# Editing a nanobody against a bacterial DUF1330 protein

The target was a bacterial DUF1330 domain-containing protein. The site spanned a helical stretch and the strands and loops beside it.

Target sequence: MEAYFIISYDIVDFETFQNYPPAVLGILQQYGGELLVSDTDAVVIEGERKMMHAIIKFPSQEMAMECFNSEEYQAVRAFRVNSTKDNTVIMAKAFNPNA

Starting nanobody (VHH): EVQLVESGGGLVQPGGSLTLSCAASGSTFGIAIMAWYRQAPGKKRELVAGITRAGSTVYADSVKGRFTISRDNAKNSVYLQMNSLRAEDTAVYYCAVLRPSSGWRFHWGQGTLVTVSS

Here is the predicted structure of the unmutated complex.
């Protein structure tokens, strides 16, 4: 029961933002998180894009939420929140076509 | 090692225009974001505008409608067209680049002075 964070936002302060990716990567790995997409150059096929699109895979919804709610992550979350706007952070579960 | 060279600063009257240029050289592979920051005397450095390789832009509210950022990916160059200049636009303007492969750290230019005065 793998889970995915599906993330997008515009970056409005690159100087503050630069502290977030290096601080968060090791935290994701502690909870089994795998950064599949981190893309500032997403191609619009239909609709509108944000400046950043990211996808993070976790082994389960529980692990994803433990990561998000951890003291470690919450301590660095401010770097993202204070440097971005129009954030979407959605947790979705893996598609199971045999269900 | 990336080197950034700004040019185009100078003295201009209120209501005037300037174009700033910045060329990146050296280790330029993977530059995702190019940006202009400015710092007025006694103030914190602030973002003016930023642009991704794909052309997504952000502007400080104080410059929207007056300033335009553009980028030439083949030349690794970024430009800032500044129109309708005001006294409060007086600052040192810094070019900066951000590369994900270098741990998302900014690399800064030396700055170019823009003075808006009668």
């Amino acid at each position: 029961m793998e889970a995915y964070f599906i993330i997008s936002y515009d970056i409005v302060d690159f100087e503050t933002f630069q502290n977030y990716p290096p601080a968060v990567l090791g935290i994701l790995q502690q909870y089994g998180g795998e950064l599949l997409v981190s893309d500032t150059d997403a191609v619009v096929i239909e609709g509108e894009r944000k400046m950043m699109h990211a996808i993070i895979k976790f082994p389960s919804q529980e692990m994803a939420m433990e990561c998000f709610n951890s003291e470690e992550y919450q301590a660095v979350r401010a770097f993202r929140v204070n440097s971005t706007k129009d954030n979407t952070v959605i947790m979705a579960k893996a598609f199971n076509p045999n269900a | 090692e990336v080197q950034l060279v700004e040019s185009g600063g100078g003295l201009v009257q209120p209501g005037g225009s300037l174009t700033l240029s910045c060329a990146a050289s050296g280790s330029t592979f993977g530059i995702a974001i190019m940006a202009w920051y400015r710092q007025a005397p006694g103030k914190k450095r602030e973002l003016v505008a930023g642009i991704t390789r794909a052309g997504s832009t952000v502007y400080a509210d104080s410059v929207k409608g007056r300033f335009t950022i553009s980028r030439d990916n083949a030349k690794n160059s970024v430009y800032l067209q500044m129109n309708s200049l005001r006294a409060e636009d007086t600052a040192v303007y810094y070019c900066a680049v951000l590369r994900p492969s270098s741990g998302w750290r900014f690399h800064w230019g030396q700055g170019t002075l823009v003075t808006v005065s009668s």

All structures and binding effects here were computed, and none was measured. Residues are numbered sequentially along each chain, without an antibody numbering scheme.

In the starting model, binder residues I33, L47, V58 and F106 surrounded target F14. CDR2 lay against target D41, R49 and M51, CDR3 met the helical stretch, and framework R45 formed a salt bridge with target E15. Each round edited the best design so far, called the incumbent, and edits were carried forward only if they improved on it.

## The CDR loops and the helical stretch

Round 1 tried I33→M, T52→H and A54→H, and recognition of the target was predicted to deteriorate sharply. I33 in CDR1 had touched target F14. In CDR2, T52 had rested on target M51, and the A54 backbone had hydrogen-bonded to target D41 and R49. The variant could not be placed reliably. Two histidine rings may have crowded CDR2, but no single edit could be blamed.

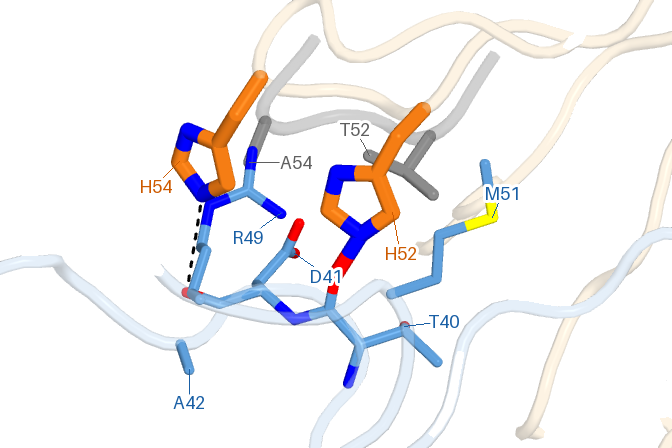
A54→H and T52→H near target T40, D41, R49 and M51, with old side chains gray, new ones orange and target residues blue. Only one of the repeated predictions is pictured each time, with dashes for its possible hydrogen bonds; the text counts only contacts that most of the models share.

Round 2 tested W104→H, which underperformed the incumbent in the predictions. The CDR3 tryptophan had lain against target F17, Q18, P21 and M52, whereas histidine made no lasting contact. The smaller, more polar ring probably could not span this mostly hydrophobic patch.

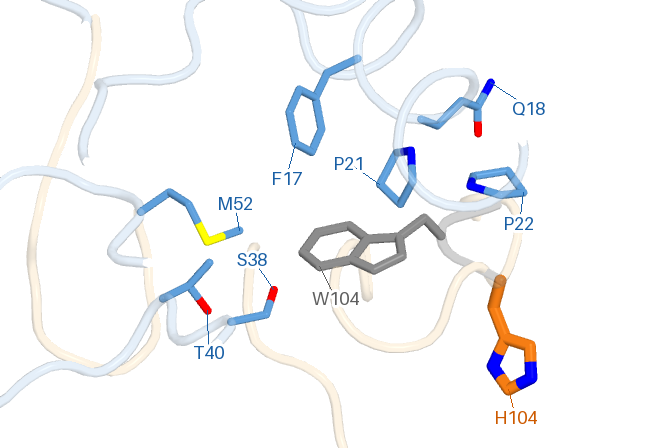
W104→H beside target F17, Q18, P21 and M52.

With T57→Y, W104→S and F106→K in round 3, computed binding weakened greatly. T57 in CDR2 had only grazed target M51, but the two CDR3 rings had covered much of the helical stretch, with F106 against target F14, E15 and Q18. No dependable complex emerged, plausibly because both rings were removed at once.

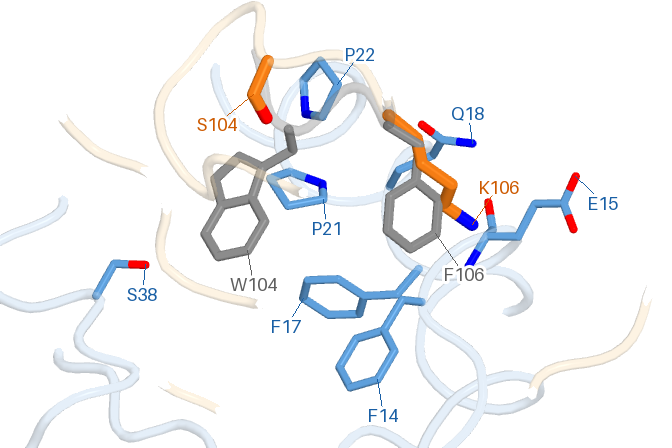
W104→S and F106→K, overlaid on the earlier pose, near target F14, E15, F17, Q18 and P21.

In round 4, the F106→H variant's modelled binding seemed stronger than the incumbent's, and the edit was kept. Histidine preserved the packing against target F14 and E15 and the backbone hydrogen bond to target Q18, while its side chain traded packing on Q18 for a second hydrogen bond. A ring with polar nitrogens apparently suited this partly polar spot. Elsewhere, binder T52 gained contact with target T40, while framework Y37 lost a hydrogen bond to the backbone of target E15 and framework W108 lost its contact with E15.

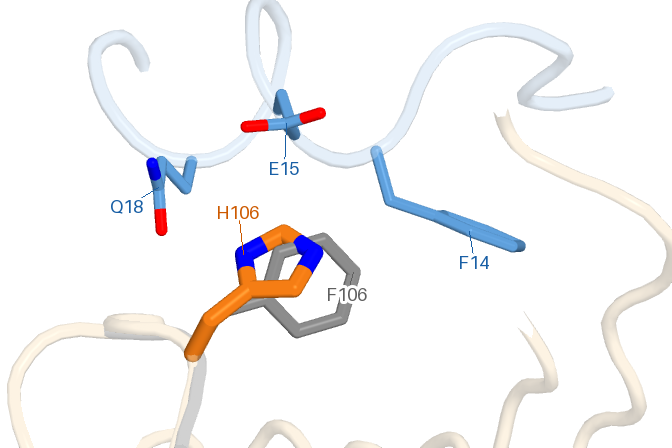
F106→H beside target F14, E15 and Q18.

Round 5 made R105→L, and recognition was expected to deteriorate. This CDR3 arginine had merely brushed target Q18, and leucine found no steady partner. Binder L98 gained packing on target F14, but binder Y37, S56 and V58 lost theirs on target E15, M51 and F14, respectively. The cost may therefore have come indirectly, through a shift in how the nanobody sat.

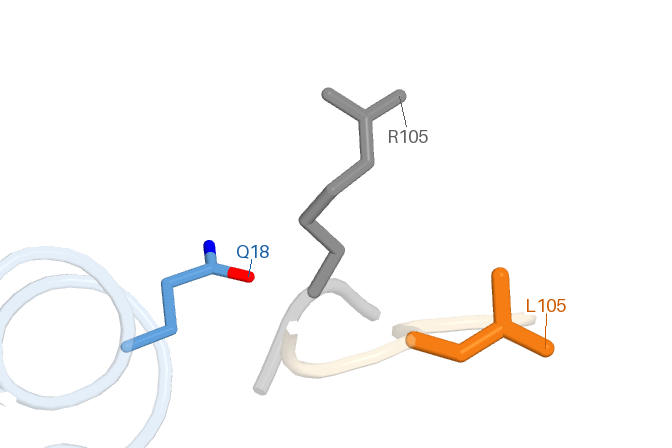
R105→L beside target Q18.

## CDR1 and the surface around target F14

Round 6 tested F29→S, which roughly matched the incumbent in the predictions and was not kept. Neither side chain at this CDR1 position held any steady contact with the target, consistent with the neutral result.

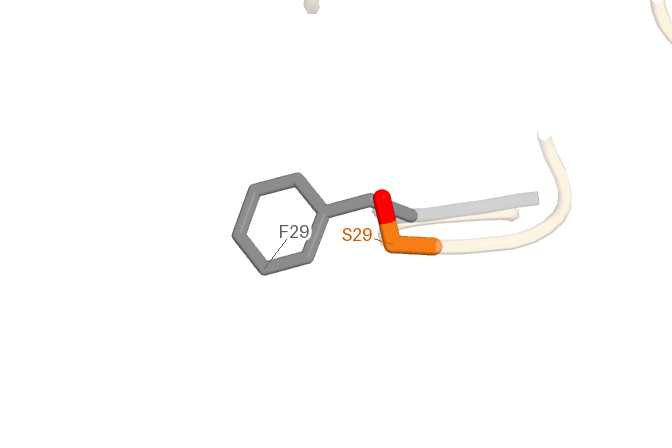
F29→S, with no target residue near enough to be drawn.

With V58→I, L98→F and W104→Q in round 7, predicted binding weakened markedly. Isoleucine retained valine's contacts with target V12, F14 and M51. The new phenylalanine in CDR3 reached target F14 and E15, while binder H106 lost its packing on F14. Glutamine only skimmed target Q18, giving up tryptophan's broad contact. Given round 2, that loss was a likely contributor.

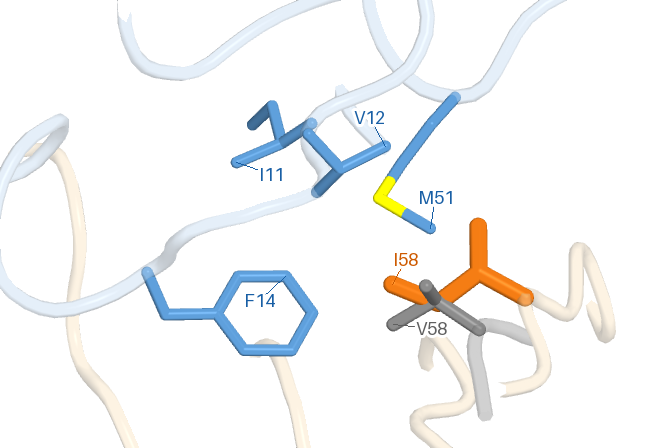
V58→I among target I11, V12, F14 and M51.

In round 8, the variant carrying T52→Y, S56→W and H106→V seemed to bind less strongly than the incumbent in the model. Tyrosine added contact with target F14, and framework Y37 gained hydrogen bonds. However, tryptophan lost serine's hydrogen bond from CDR2 to target R49, and valine lost histidine's side-chain bond to target Q18 and its packing on target F14 and E15. The new contacts apparently did not make up for the old.

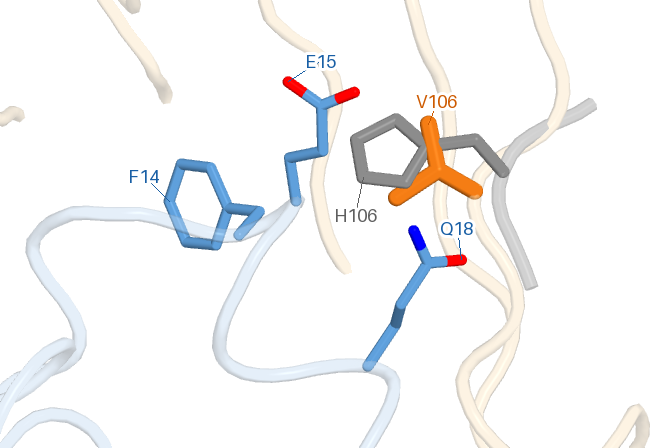
H106→V beside target F14, E15 and Q18.

Round 9 made V58→W, and recognition was predicted to deteriorate severely. Valine had nestled among target V12, F14 and M51, and with tryptophan the model found no convincing arrangement. The double ring was probably too large for that space.

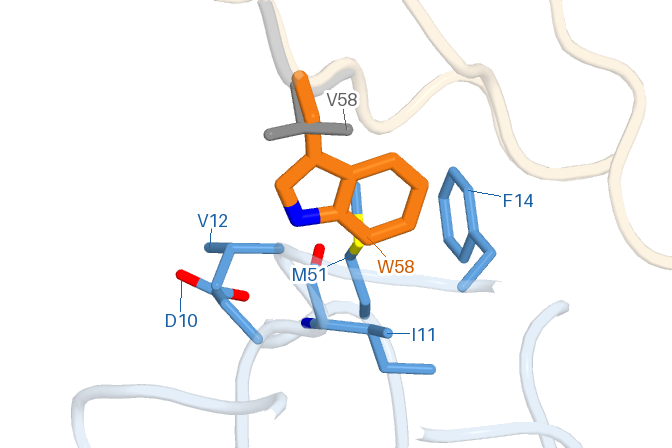
V58→W, overlaid on the earlier pose, near target I11, V12, F14 and M51.

Round 10 tested I33→Y, which fell far short of the incumbent in the predictions. Isoleucine had pressed against target F14, whereas the tyrosine variant had no trustworthy placement. A long ring ending in a hydroxyl may have fitted poorly where a compact hydrophobic group had sat.

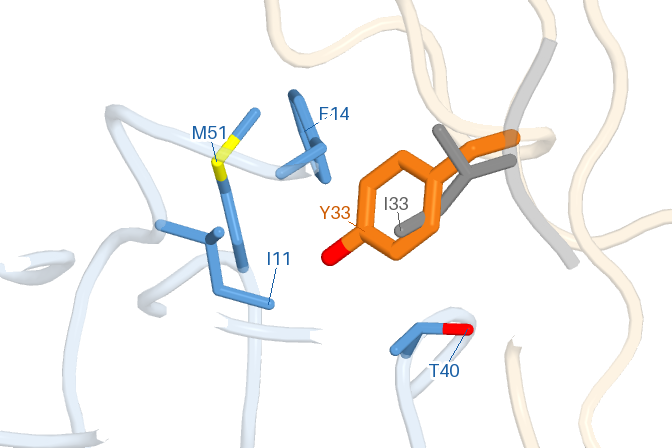
I33→Y near target I11, F14, T40 and M51.

With V58→T in round 11, computed binding improved, and the edit joined H106 in the incumbent. Threonine stayed against target F14 and M51 but no longer touched target V12, and binder W104 gained contact with target P22. Threonine has nearly valine's shape, with a hydroxyl replacing a methyl. No new hydrogen bond appeared, so the contacts did not clearly explain the gain.

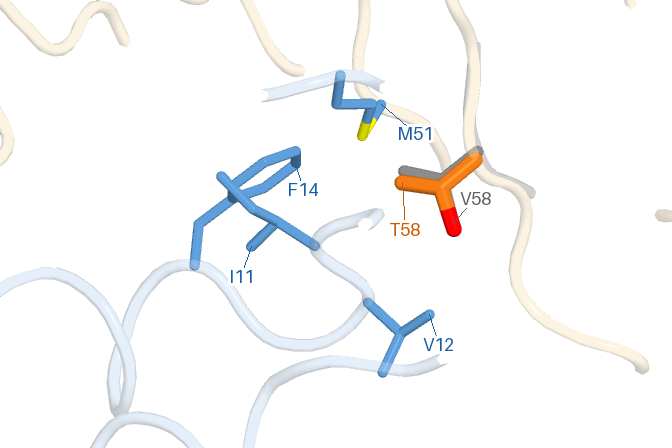
V58→T among target I11, V12, F14 and M51.

## CDR2 and the target's loops

In round 12, the variant carrying A54→Y, L98→Y and H106→Y seemed a far weaker binder than the incumbent in the model. A54 had sat close enough for its backbone to hydrogen-bond with target T40 and R49. L98 had lightly touched target F14 and Q18, and H106 had bonded to that same glutamine. No reliable complex was obtained, perhaps because the three tyrosines added more bulk than the interface could hold.

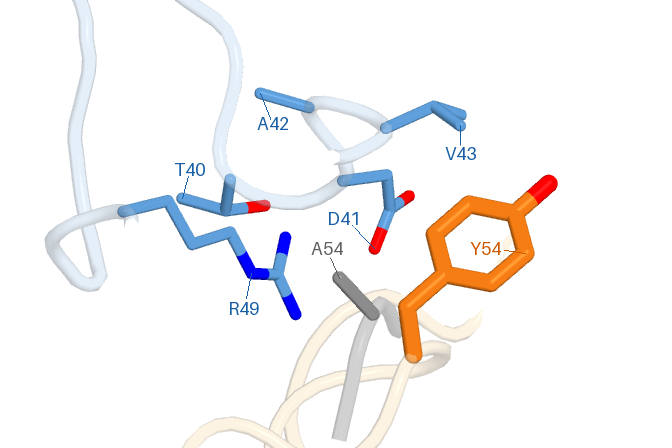
A54→Y near target T40, D41, A42 and R49.

Round 13 made T58→Y, and recognition was expected to worsen. Tyrosine touched target V12 in place of target F14 and M51, and binder W104 lost target P22. As in round 9, a large ring seemed unable to settle where a small branched side chain had fitted.

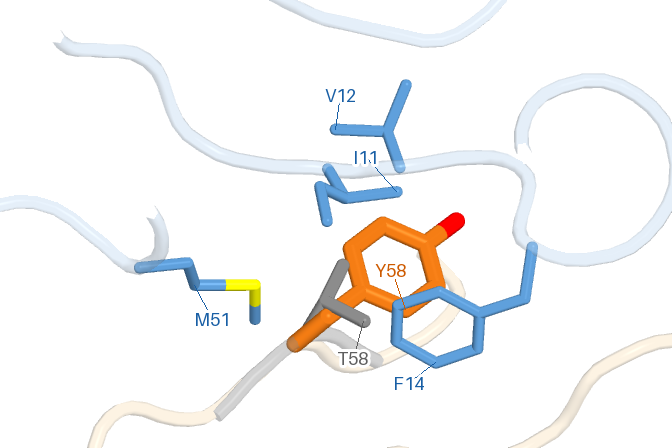
T58→Y among target I11, V12, F14 and M51.

Round 14 tested A35→T, T52→S and S56→D, which together outperformed the incumbent in the predictions and were all kept. Aspartate replaced serine's hydrogen bond to target R49 with a salt bridge and still touched target M51. T35 in CDR1 met target F14 as alanine had, while S52 largely withdrew from target T40 and M51. Binder T58 exchanged target M51 for V12 and hydrogen-bonded to the backbone of target I11. Pairing opposite charges was a plausible source of the gain, although none of these edits was tested alone.

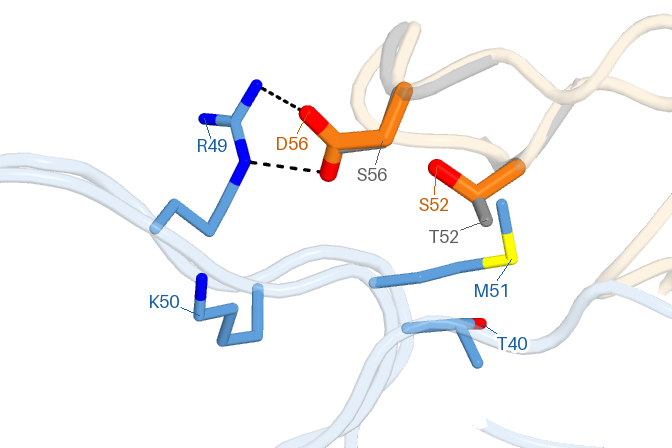
S56→D and T52→S near target T40, R49, K50 and M51.

## CDR3 and the wider interface

With L98→I, R105→Y and H106→N in round 15, modelled binding weakened greatly. In the incumbent, L98 now rested on target F14 and R105 hydrogen-bonded to target N19. Isoleucine scarcely reached F14, and tyrosine lost the bond to N19. Asparagine still hydrogen-bonded to target Q18, but the backbone bond and the packing on target F14 and E15 were gone. Together, the edits appeared to loosen CDR3's hold on the helical stretch.

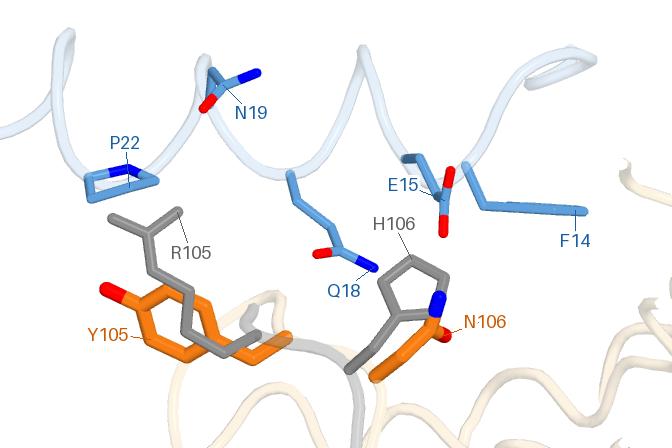
H106→N and R105→Y near target F14, E15, Q18 and N19.

In round 16, the variant carrying D56→S, T58→V and P100→R seemed much weaker than the incumbent in computed binding. The two reversions removed the salt bridge to target R49 and the hydrogen bond to target I11. P100 in CDR3 had made no steady contact, and arginine hydrogen-bonded to target S38, but framework Y37 and R45 lost their hold on target E15. Removing a rigid proline may also have reshaped the loop.

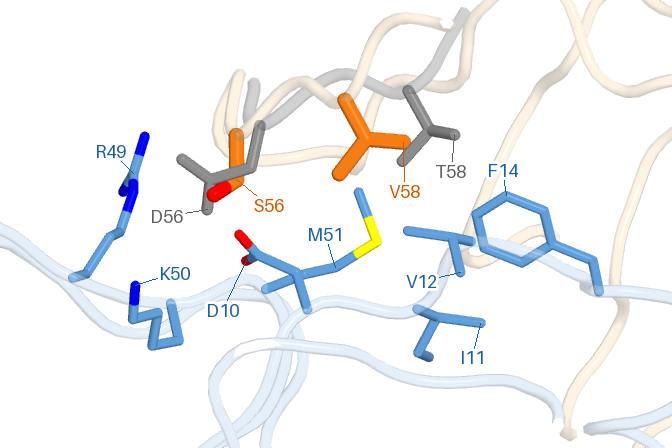
T58→V and D56→S near target D10, I11, F14, R49 and M51.

Round 17 tried A32→L, S52→L and L98→W, and recognition was predicted to deteriorate steeply. A32 in CDR1 had rested on target T40, S52 had grazed target T40 and M51, and L98 had met target F14. The variant could not be positioned with confidence. All three edits added bulk, which suggested crowding without showing where.

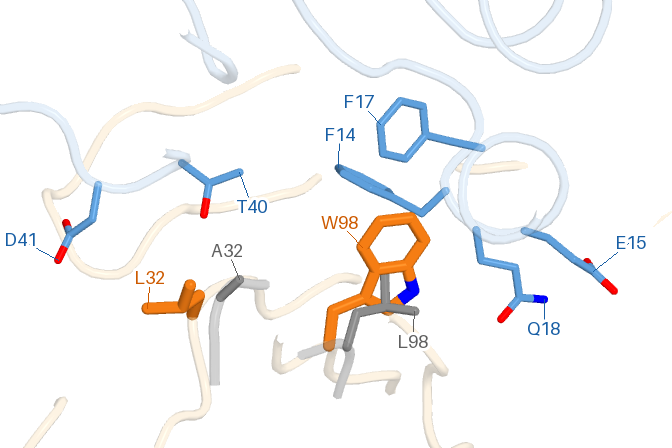
L98→W and A32→L near target F14, E15, Q18, T40 and D41.

## The whole interface

The best design came from round 14 and carried A35→T, T52→S, S56→D, V58→T and F106→H. It was predicted to bind far better than the starting nanobody, with a confidently modelled interface.

Final sequence: EVQLVESGGGLVQPGGSLTLSCAASGSTFGIAIMTWYRQAPGKKRELVAGISRAGDTTYADSVKGRFTISRDNAKNSVYLQMNSLRAEDTAVYYCAVLRPSSGWRHHWGQGTLVTVSS

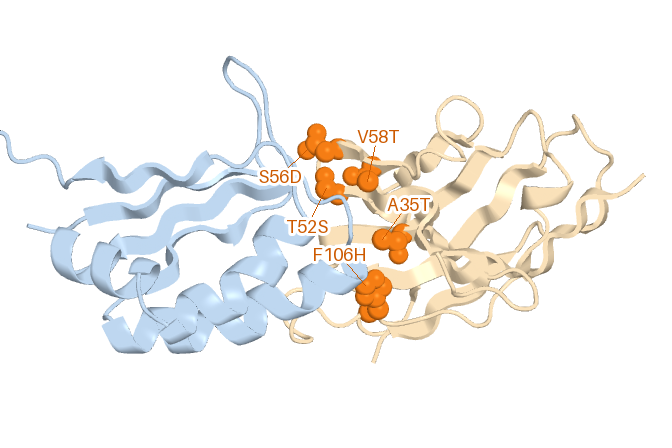
The final complex, with the target pale blue, the binder pale orange and side chains that differ from the start as orange spheres.

The predictions favored a close-fitting collar around target F14, built from binder I33, T35, L47, T58, L98 and H106. Position 58 did best with a small branched side chain, especially threonine. Position 106 did best with histidine, which could both pack and hydrogen-bond to target Q18. Position 104 called for tryptophan's broad ring across target F17, P21 and M52.

Around that core, the favored design paired opposite charges: binder R45 with target E15, binder R53 with target D41, and binder D56 with target R49. It also retained R105, which bonded to target N19, and the small A54, whose backbone bonded to target T40 and R49.

The predictions argued against shrinking W104, replacing R105 with leucine, or placing large aromatic rings at binder positions 33 and 58. Enlarging several interface residues at once also fared badly, although those rounds could not single out a position.